Side-chain swaps in a nanobody against a SnoaL-like protein

The nanobody covered a patch of helix, strands and loops on a SnoaL-like domain-containing protein from Actinomycetes, a surface where hydrophobic side chains lay beside acidic and polar ones. Every structure and outcome here came from a computed picture of the interface, and none from an experiment.

Target sequence: MSANDPGDLHRLFIDAVNAHDLDAVMALFEPDPVGVDLDGNTLHGGAAMREFLGGFLSVTRRLEGQTRKVILAGDLALISSNWRAVIATPAGSSVTSEGTTAEVARRQADGTWRFLIDDPQFLHESVSEAKS

Starting nanobody, numbered sequentially along the chain: QVQLVESGGGLVQPGRSLRLSCAASGYTSSFFIMAWYRQAPGKQRELVASILIGGITEYADSVKGRFTISRDNGKNTVYLQMNSLKPEDTAVYYCNVFLTDYWGQGTQVTVSS

Computed backbone of the complex, before any changes:
Amino acid sequence: MSANDPGDLHRLFIDAVNAHDLDAVMALFEPDPVGVDLDGNTLHGGAAMREFLGGFLSVTRRLEGQTRKVILAGDLALISSNWRAVIATPAGSSVTSEGTTAEVARRQADGTWRFLIDDPQFLHESVSEAKS
Amino acid sequence: QVQLVESGGGLVQPGRSLRLSCAASGYTSSFFIMAWYRQAPGKQRELVASILIGGITEYADSVKGRFTISRDNGKNTVYLQMNSLKPEDTAVYYCNVFLTDYWGQGTQVTVSS
């Protein structure tokens, strides 16, 4: 499933997460994306992103969200969404995790859109400090 | 090749403290949920404490107020601070990445007068 509009990316992401389909999730990203994990560490490349998103899928019972804003500039889009995840815990209960994203998406040669940059909790921390 | 290594166990008197560490290698990102379990002789393994990415914690009722789980951001290391230890806390303590087969070998904690 592919995004023909950058505003559909987050909905498709939510659908793929709720289907527990990691390949469908990863298909929404460029092969070499930059991400941020939920502790604020920068993830470089598809392998690191797949490891993180695989972990997220494995513990997530349900993901909800809605897109807040899309700003289109040619082949680039700045996207922000709110999300809430119900996370399974070792005690057999659930907790809620939530955030507000900032993403950059890029139009591909085939006209579909993919995420290039993803920060799922953009509003939950101050300006990121690069780790050397 | 993921490995979890526990350390910090030992023999202590009741009322004293210990700090357990669980160091992970072979990971490229932060764990989502880490947990400490314990198993006393003749008993089933039980959850002691867990910590989610982002800092949310859960504790078994028997350790609330005495034990604190924490993690070092960016180091894939999880700690269990164990205060006011009781003989009933005697067990092998294991760390685990939730919903995986990744377990440490365990570290013995013995609380005896």

In the starting model, the binder's CDR1 hydrogen-bonded to target D37, N41 and E51 and lay along the helix from F52 to V59. CDR2 met target L38 and D39 as well as a stretch from T89 to V95, while CDR3 reached target V59, A88, T89 and P90. Each variant was made from, and compared with, the best design so far, called the template.

The first variant combined T28G in CDR1 with L99K in CDR3, and predicted affinity increased. Binder T28 had hydrogen-bonded to target E51 through both backbone and side chain, and glycine kept the backbone bond. K99 preserved the leucine's contact with target V59 and added S58, plausibly because lysine offers a long nonpolar stem with a polar tip. Neither swap could be credited alone, and both entered the template.

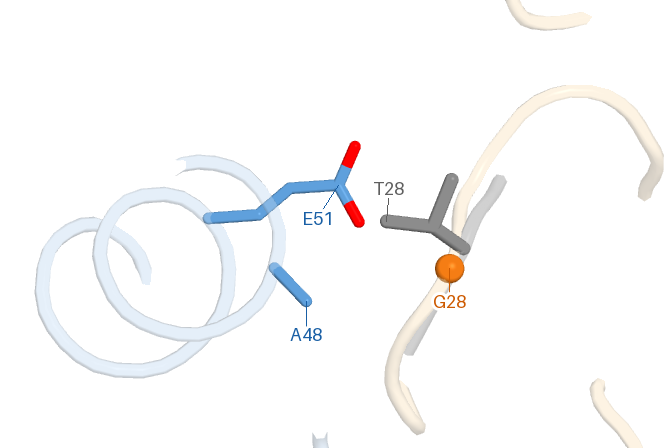
Binder swap T28G near target A48 and E51, with the old side chain in gray, the new residue in orange and target residues in blue. These views use one predicted model apiece and draw its polar contacts as dashes; only those that persist from model to model count as bonds in the text.

G26Y with S29Y, both in CDR1, was predicted to be tolerated, with no real change. Binder position 26 only grazed target E51, before and after. Y29 kept the serine's backbone bond to target E51 and its contact with F52, and spread onto L43 and A48. Binder S30 gained contact with target E51, but Y27 lost its own, and the hydrogen bonds from binder G28 to target E51 and binder S30 to target D39 disappeared. Gains and losses may have cancelled, and the template stayed as it was.

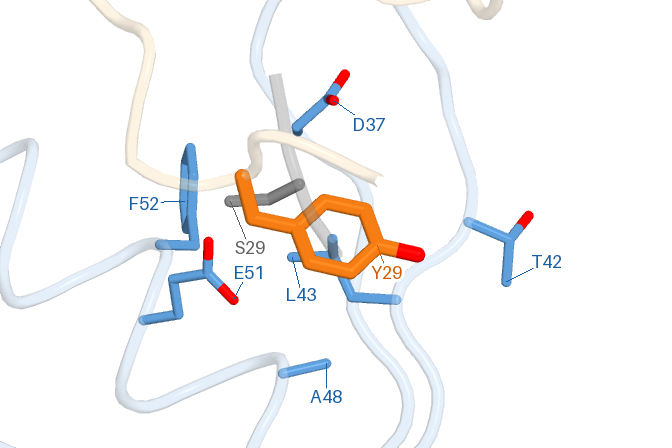
Binder swap S29Y among target D37, L43, A48, E51 and F52.

S29E alone was inferior by the score and was dropped. The glutamate gave up the serine's backbone bond to target E51 and its contact with F52. Binder Y27 also left target E51, and binder S30 lost its bond to target D39. Repulsion is a reasonable explanation, since the swap put a negative charge beside an acidic part of the target.

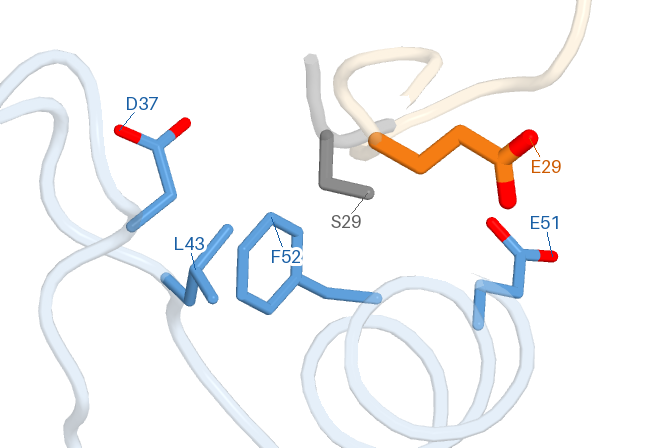
Binder swap S29E with target D37, L43, E51 and F52.

With K99G in CDR3, predicted affinity decreased. The lysine had rested against target S58 and V59, whereas glycine only brushed S58. Over in CDR1, binder G28 and S29 both lost their backbone bonds to target E51, suggesting that removing this side chain affected how the wider interface was seated. The template kept K99.

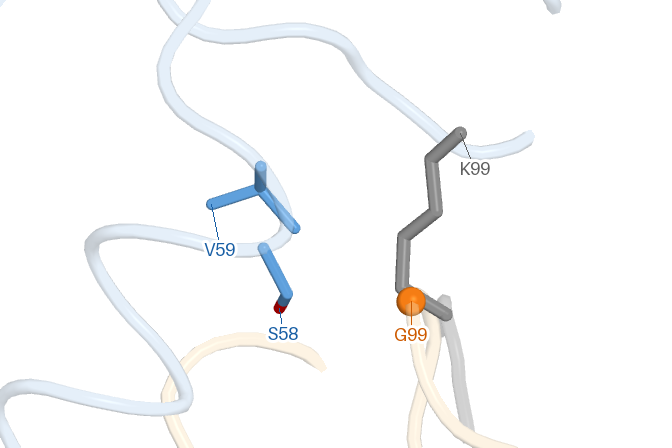
Binder swap K99G beside target S58 and V59.

F32I in CDR1 together with T100Q in CDR3 was predicted to be advantageous. The smaller isoleucine still covered target F52, G55, F56 and V59, though it no longer reached L38. Q100 came lightly against target G55 and S58, where threonine had made no lasting contact, and binder S29 lost its backbone bond to target E51. These contacts did not clearly explain the gain or assign it to either swap. Both were carried forward.

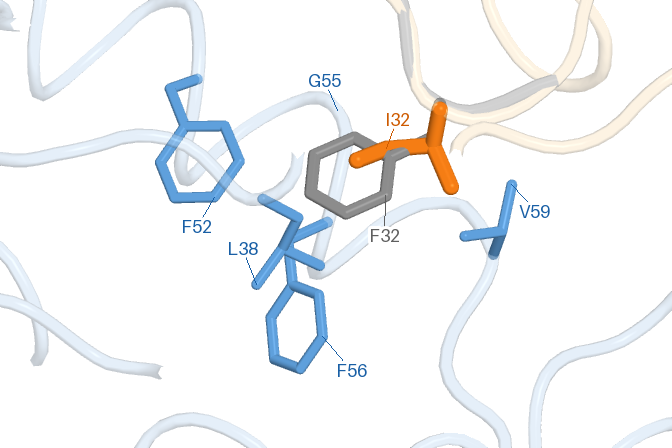
Binder swap F32I with target L38, F52, G55, F56 and V59.

I32T caused a large decrease in predicted affinity and was discarded. Threonine held none of the isoleucine's contacts with target F52, G55, F56 and V59, and binder S30 lost its hydrogen bonds to target D37 and D39. Threonine is branched like isoleucine but shorter and polar, so this hydrophobic patch appeared to need a more substantial nonpolar partner.

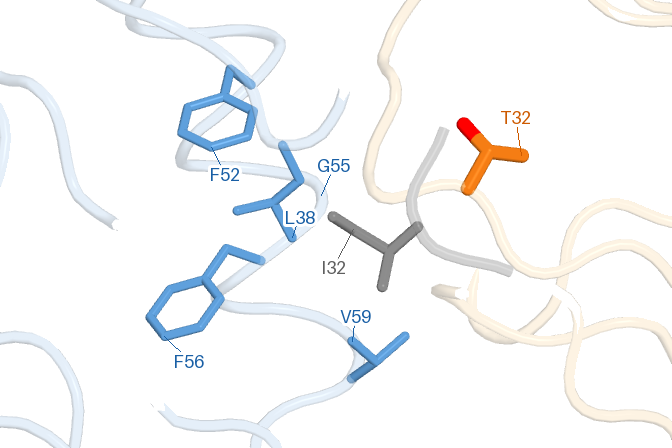
Binder swap I32T with target L38, F52, G55, F56 and V59.

The CDR1 pair G28F and S29Q scored as inferior to the template. F28 lost the glycine's backbone bond to target E51, and Q29 met target A48 in place of L43 and F52. Binder S30 again let go of target D37 and D39. The larger side chains may have disturbed the loop shape behind those bonds, and neither was kept.

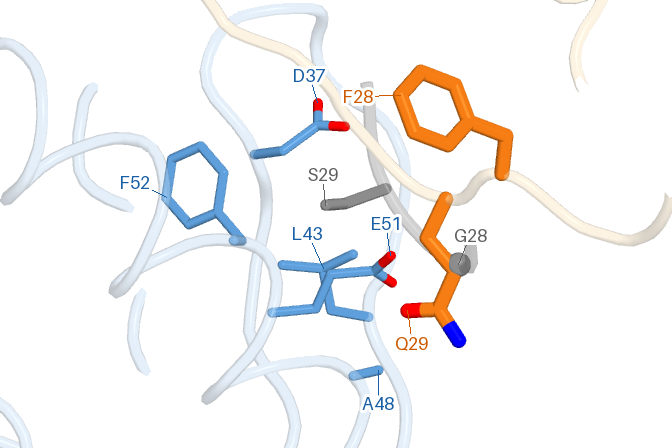
Binder swaps G28F and S29Q near target D37, L43, A48, E51 and F52.

Pairing I32T with S50D in CDR2 was predicted to be severely damaging. As before, T32 made no stable contact with the target helix, while D50 lay against target P90 just as serine had. Hydrogen bonds were lost from binder G28 to target E51 and from binder S30 to target D37 and N41. Because I32T had been very costly alone, this rejected variant said little about S50D.

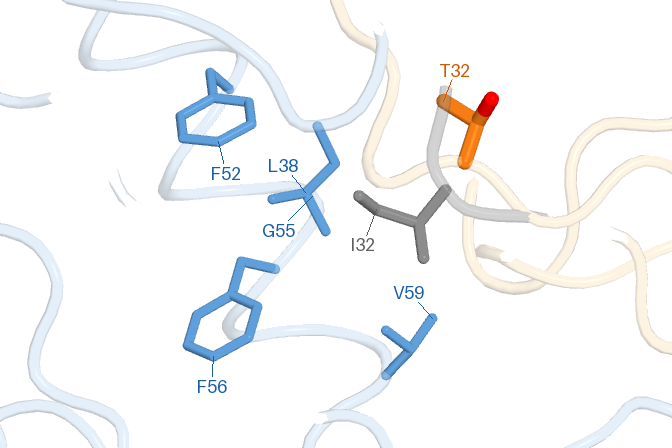
Binder swap I32T in the variant also carrying S50D, with target L38, F52, G55, F56 and V59.

Predicted affinity fell sharply for S30D with I33R, both in CDR1. In the template, binder S30 hydrogen-bonded to target D37, D39 and N41, and binder I33 sat against target V59 and P90. The variant could not be placed reliably on the target, so its contacts were unknown. An acid facing two aspartates and a bulky cation on a nonpolar spot were both plausible causes. The template was unchanged.

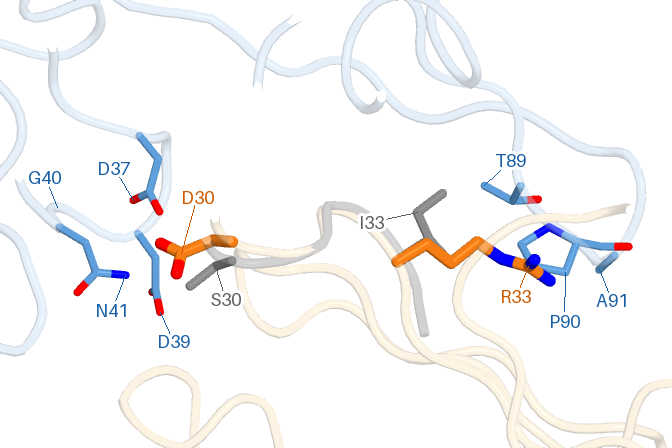
Binder swaps S30D and I33R laid onto the template's pose, near target D37, D39, N41, T89 and P90.

S29I in CDR1 with F98Y in CDR3 was far inferior by the score. I29 left target L43 and F52 and only skimmed E51, while binder S30 lost its bonds to target D37 and N41. Y98 kept target T89 and P90, exchanged A88 for V59 and added a hydrogen bond to the T89 backbone. The CDR1 losses may have outweighed that new bond, but the swaps were not separated, and both were dropped.

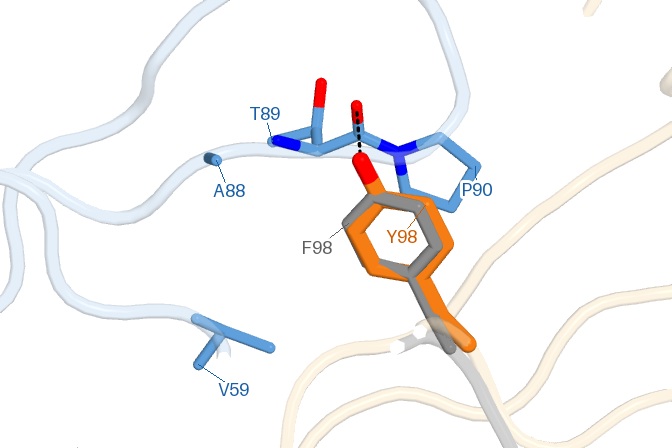
Binder swap F98Y with target V59, A88, T89 and P90.

On its own, F98R was predicted to be strongly damaging. The phenylalanine ring had lain over target A88, T89 and P90, whereas arginine made only glancing contact with G54, G55 and S58 on the target helix. The long, positively charged side chain seemed to surrender one site without settling into another. F98 stayed in the template.

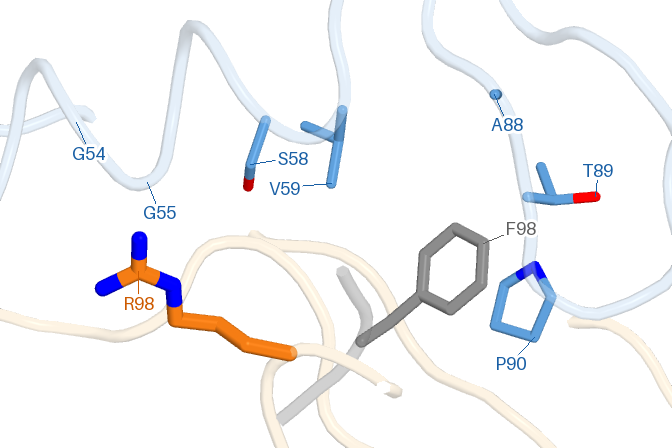
Binder swap F98R with target G54, G55, S58, A88, T89 and P90.

I53R in CDR2 with K99N in CDR3 lowered predicted affinity greatly. R53 retained the isoleucine's contacts with target L38 and D39 and formed a salt bridge to D39. N99 hydrogen-bonded to the backbone of target S58 but lost the lysine's contact with V59. The contacts did not account well for so large a fall, although new polar bonds do not always repay the cost of shedding water. Neither swap was adopted.

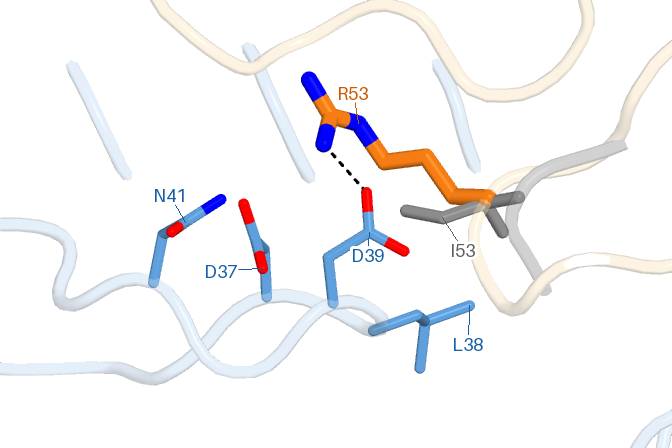
Binder swap I53R beside target D37, L38, D39 and N41.

The CDR2 swaps S50K and E58P gave a variant that scored far below the template and was set aside. Binder S50 had touched target P90, and binder E58 had hydrogen-bonded to target T89, S93 and the backbone of A91. No dependable arrangement of the new complex emerged. Proline cannot make the glutamate's side-chain bonds, and lysine might have crowded the target loop, so either could have been responsible.

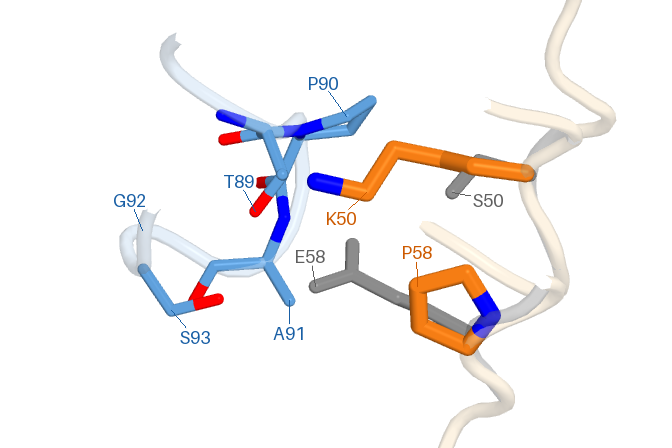
Binder swaps S50K and E58P laid onto the template's pose, near target T89, P90, A91 and S93.

S29G left predicted affinity about level. The serine's contacts with target L43 and F52 gave way to faint ones with D37 and L43, and no losses appeared elsewhere. The serine side chain therefore seemed to contribute little, which suggested that the earlier cost of S29E came from what glutamate introduced. The template retained S29.

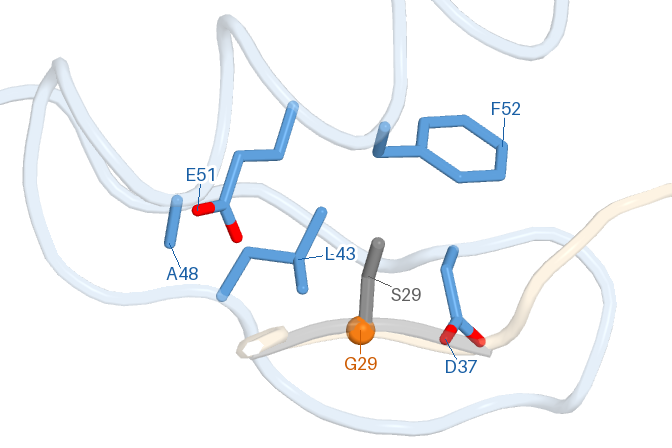
Binder swap S29G among target D37, L43, A48, E51 and F52.

F98D was superior by the score and became the new template. The aspartate left target A88, T89 and P90 for G55 and V59 on the helix. Binder Y27 gained contacts with target A47 and A48 and a backbone bond to E51, while binder I32 lost target F52 and binder K99 lost target S58. The ring was evidently dispensable. A short acidic side chain may have allowed a reseating along the helix that arginine did not.

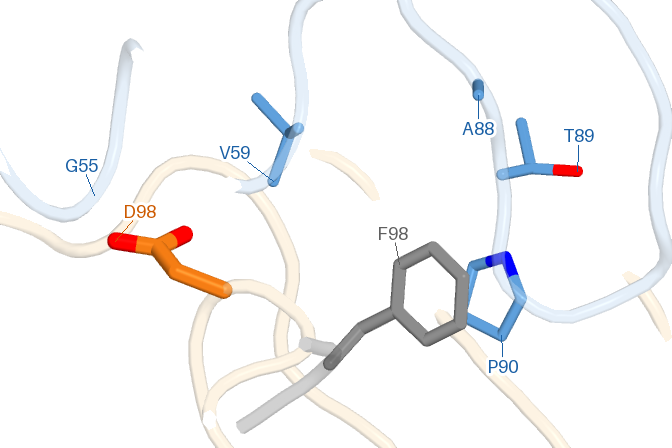
Binder swap F98D with target G55, V59, A88, T89 and P90.

For F31S with I32Y in CDR1, the prediction was a steep loss of affinity, and the template stood. S31 lost the phenylalanine's contact with target E51. Y32 kept target L38, F56 and V59 and added I87, yet binder Y27 came away from target A47, A48 and E51. Either removing the ring at binder position 31 or adding one at 32 could have displaced the loop.

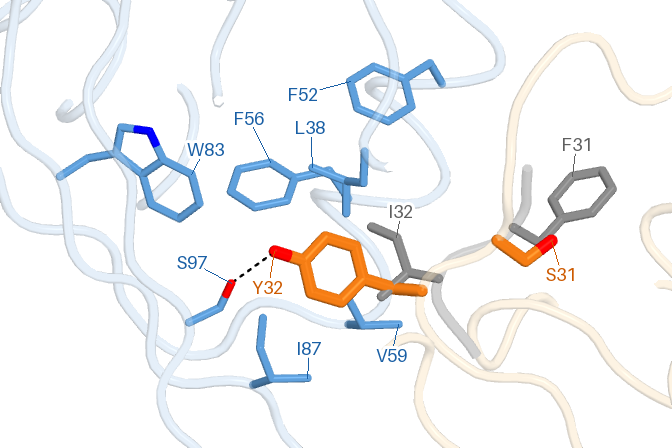
Binder swaps F31S and I32Y with target L38, F52, F56, V59 and I87.

The best design overall carried T28G, F32I, F98D, L99K and T100Q. It was far superior to the starting nanobody by the score, and its interface was modelled with confidence. Its CDR3 had a new arrangement: K99 lay against target V59, A88, T89 and P90 and hydrogen-bonded to the A88 backbone, covering the surface that binder F98 once occupied. Binder Q100 bonded to target S58 and the backbone of G54.

Final sequence: QVQLVESGGGLVQPGRSLRLSCAASGYGSSFIIMAWYRQAPGKQRELVASILIGGITEYADSVKGRFTISRDNGKNTVYLQMNSLKPEDTAVYYCNVDKQDYWGQGTQVTVSS

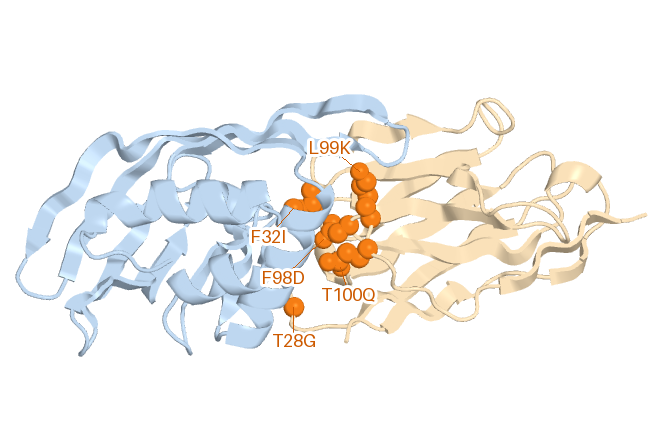
The whole final complex, with the target in pale blue, the binder in pale orange and the side chains that differ from the start as orange spheres.

Against this target, the predictions favored a nonpolar side chain such as isoleucine at binder position 32, facing target L38, F56 and V59. They also favored a CDR1 able to hydrogen-bond to the acidic edge, with the backbone of binder Y27, G28 and S29 at target E51 and a small, neutral S30 at target D37, D39 and N41. In CDR3 they preferred aspartate at 98 and the long lysine at 99. G28 and Q100 belonged to favorable pairs but were never tested alone. The best design also retained binder F31, hydrophobic I33 and I53, a small S50 and a hydrogen-bonding E58, although the evidence for these came only from double swaps.

The predictions disfavored an acid at binder position 29, threonine at 32, arginine at 98 and glycine at 99. An added salt bridge, hydrogen bond or aromatic contact did not by itself signal a better design, and many of the variants that scored lower had loosened the existing CDR1 hydrogen bonds.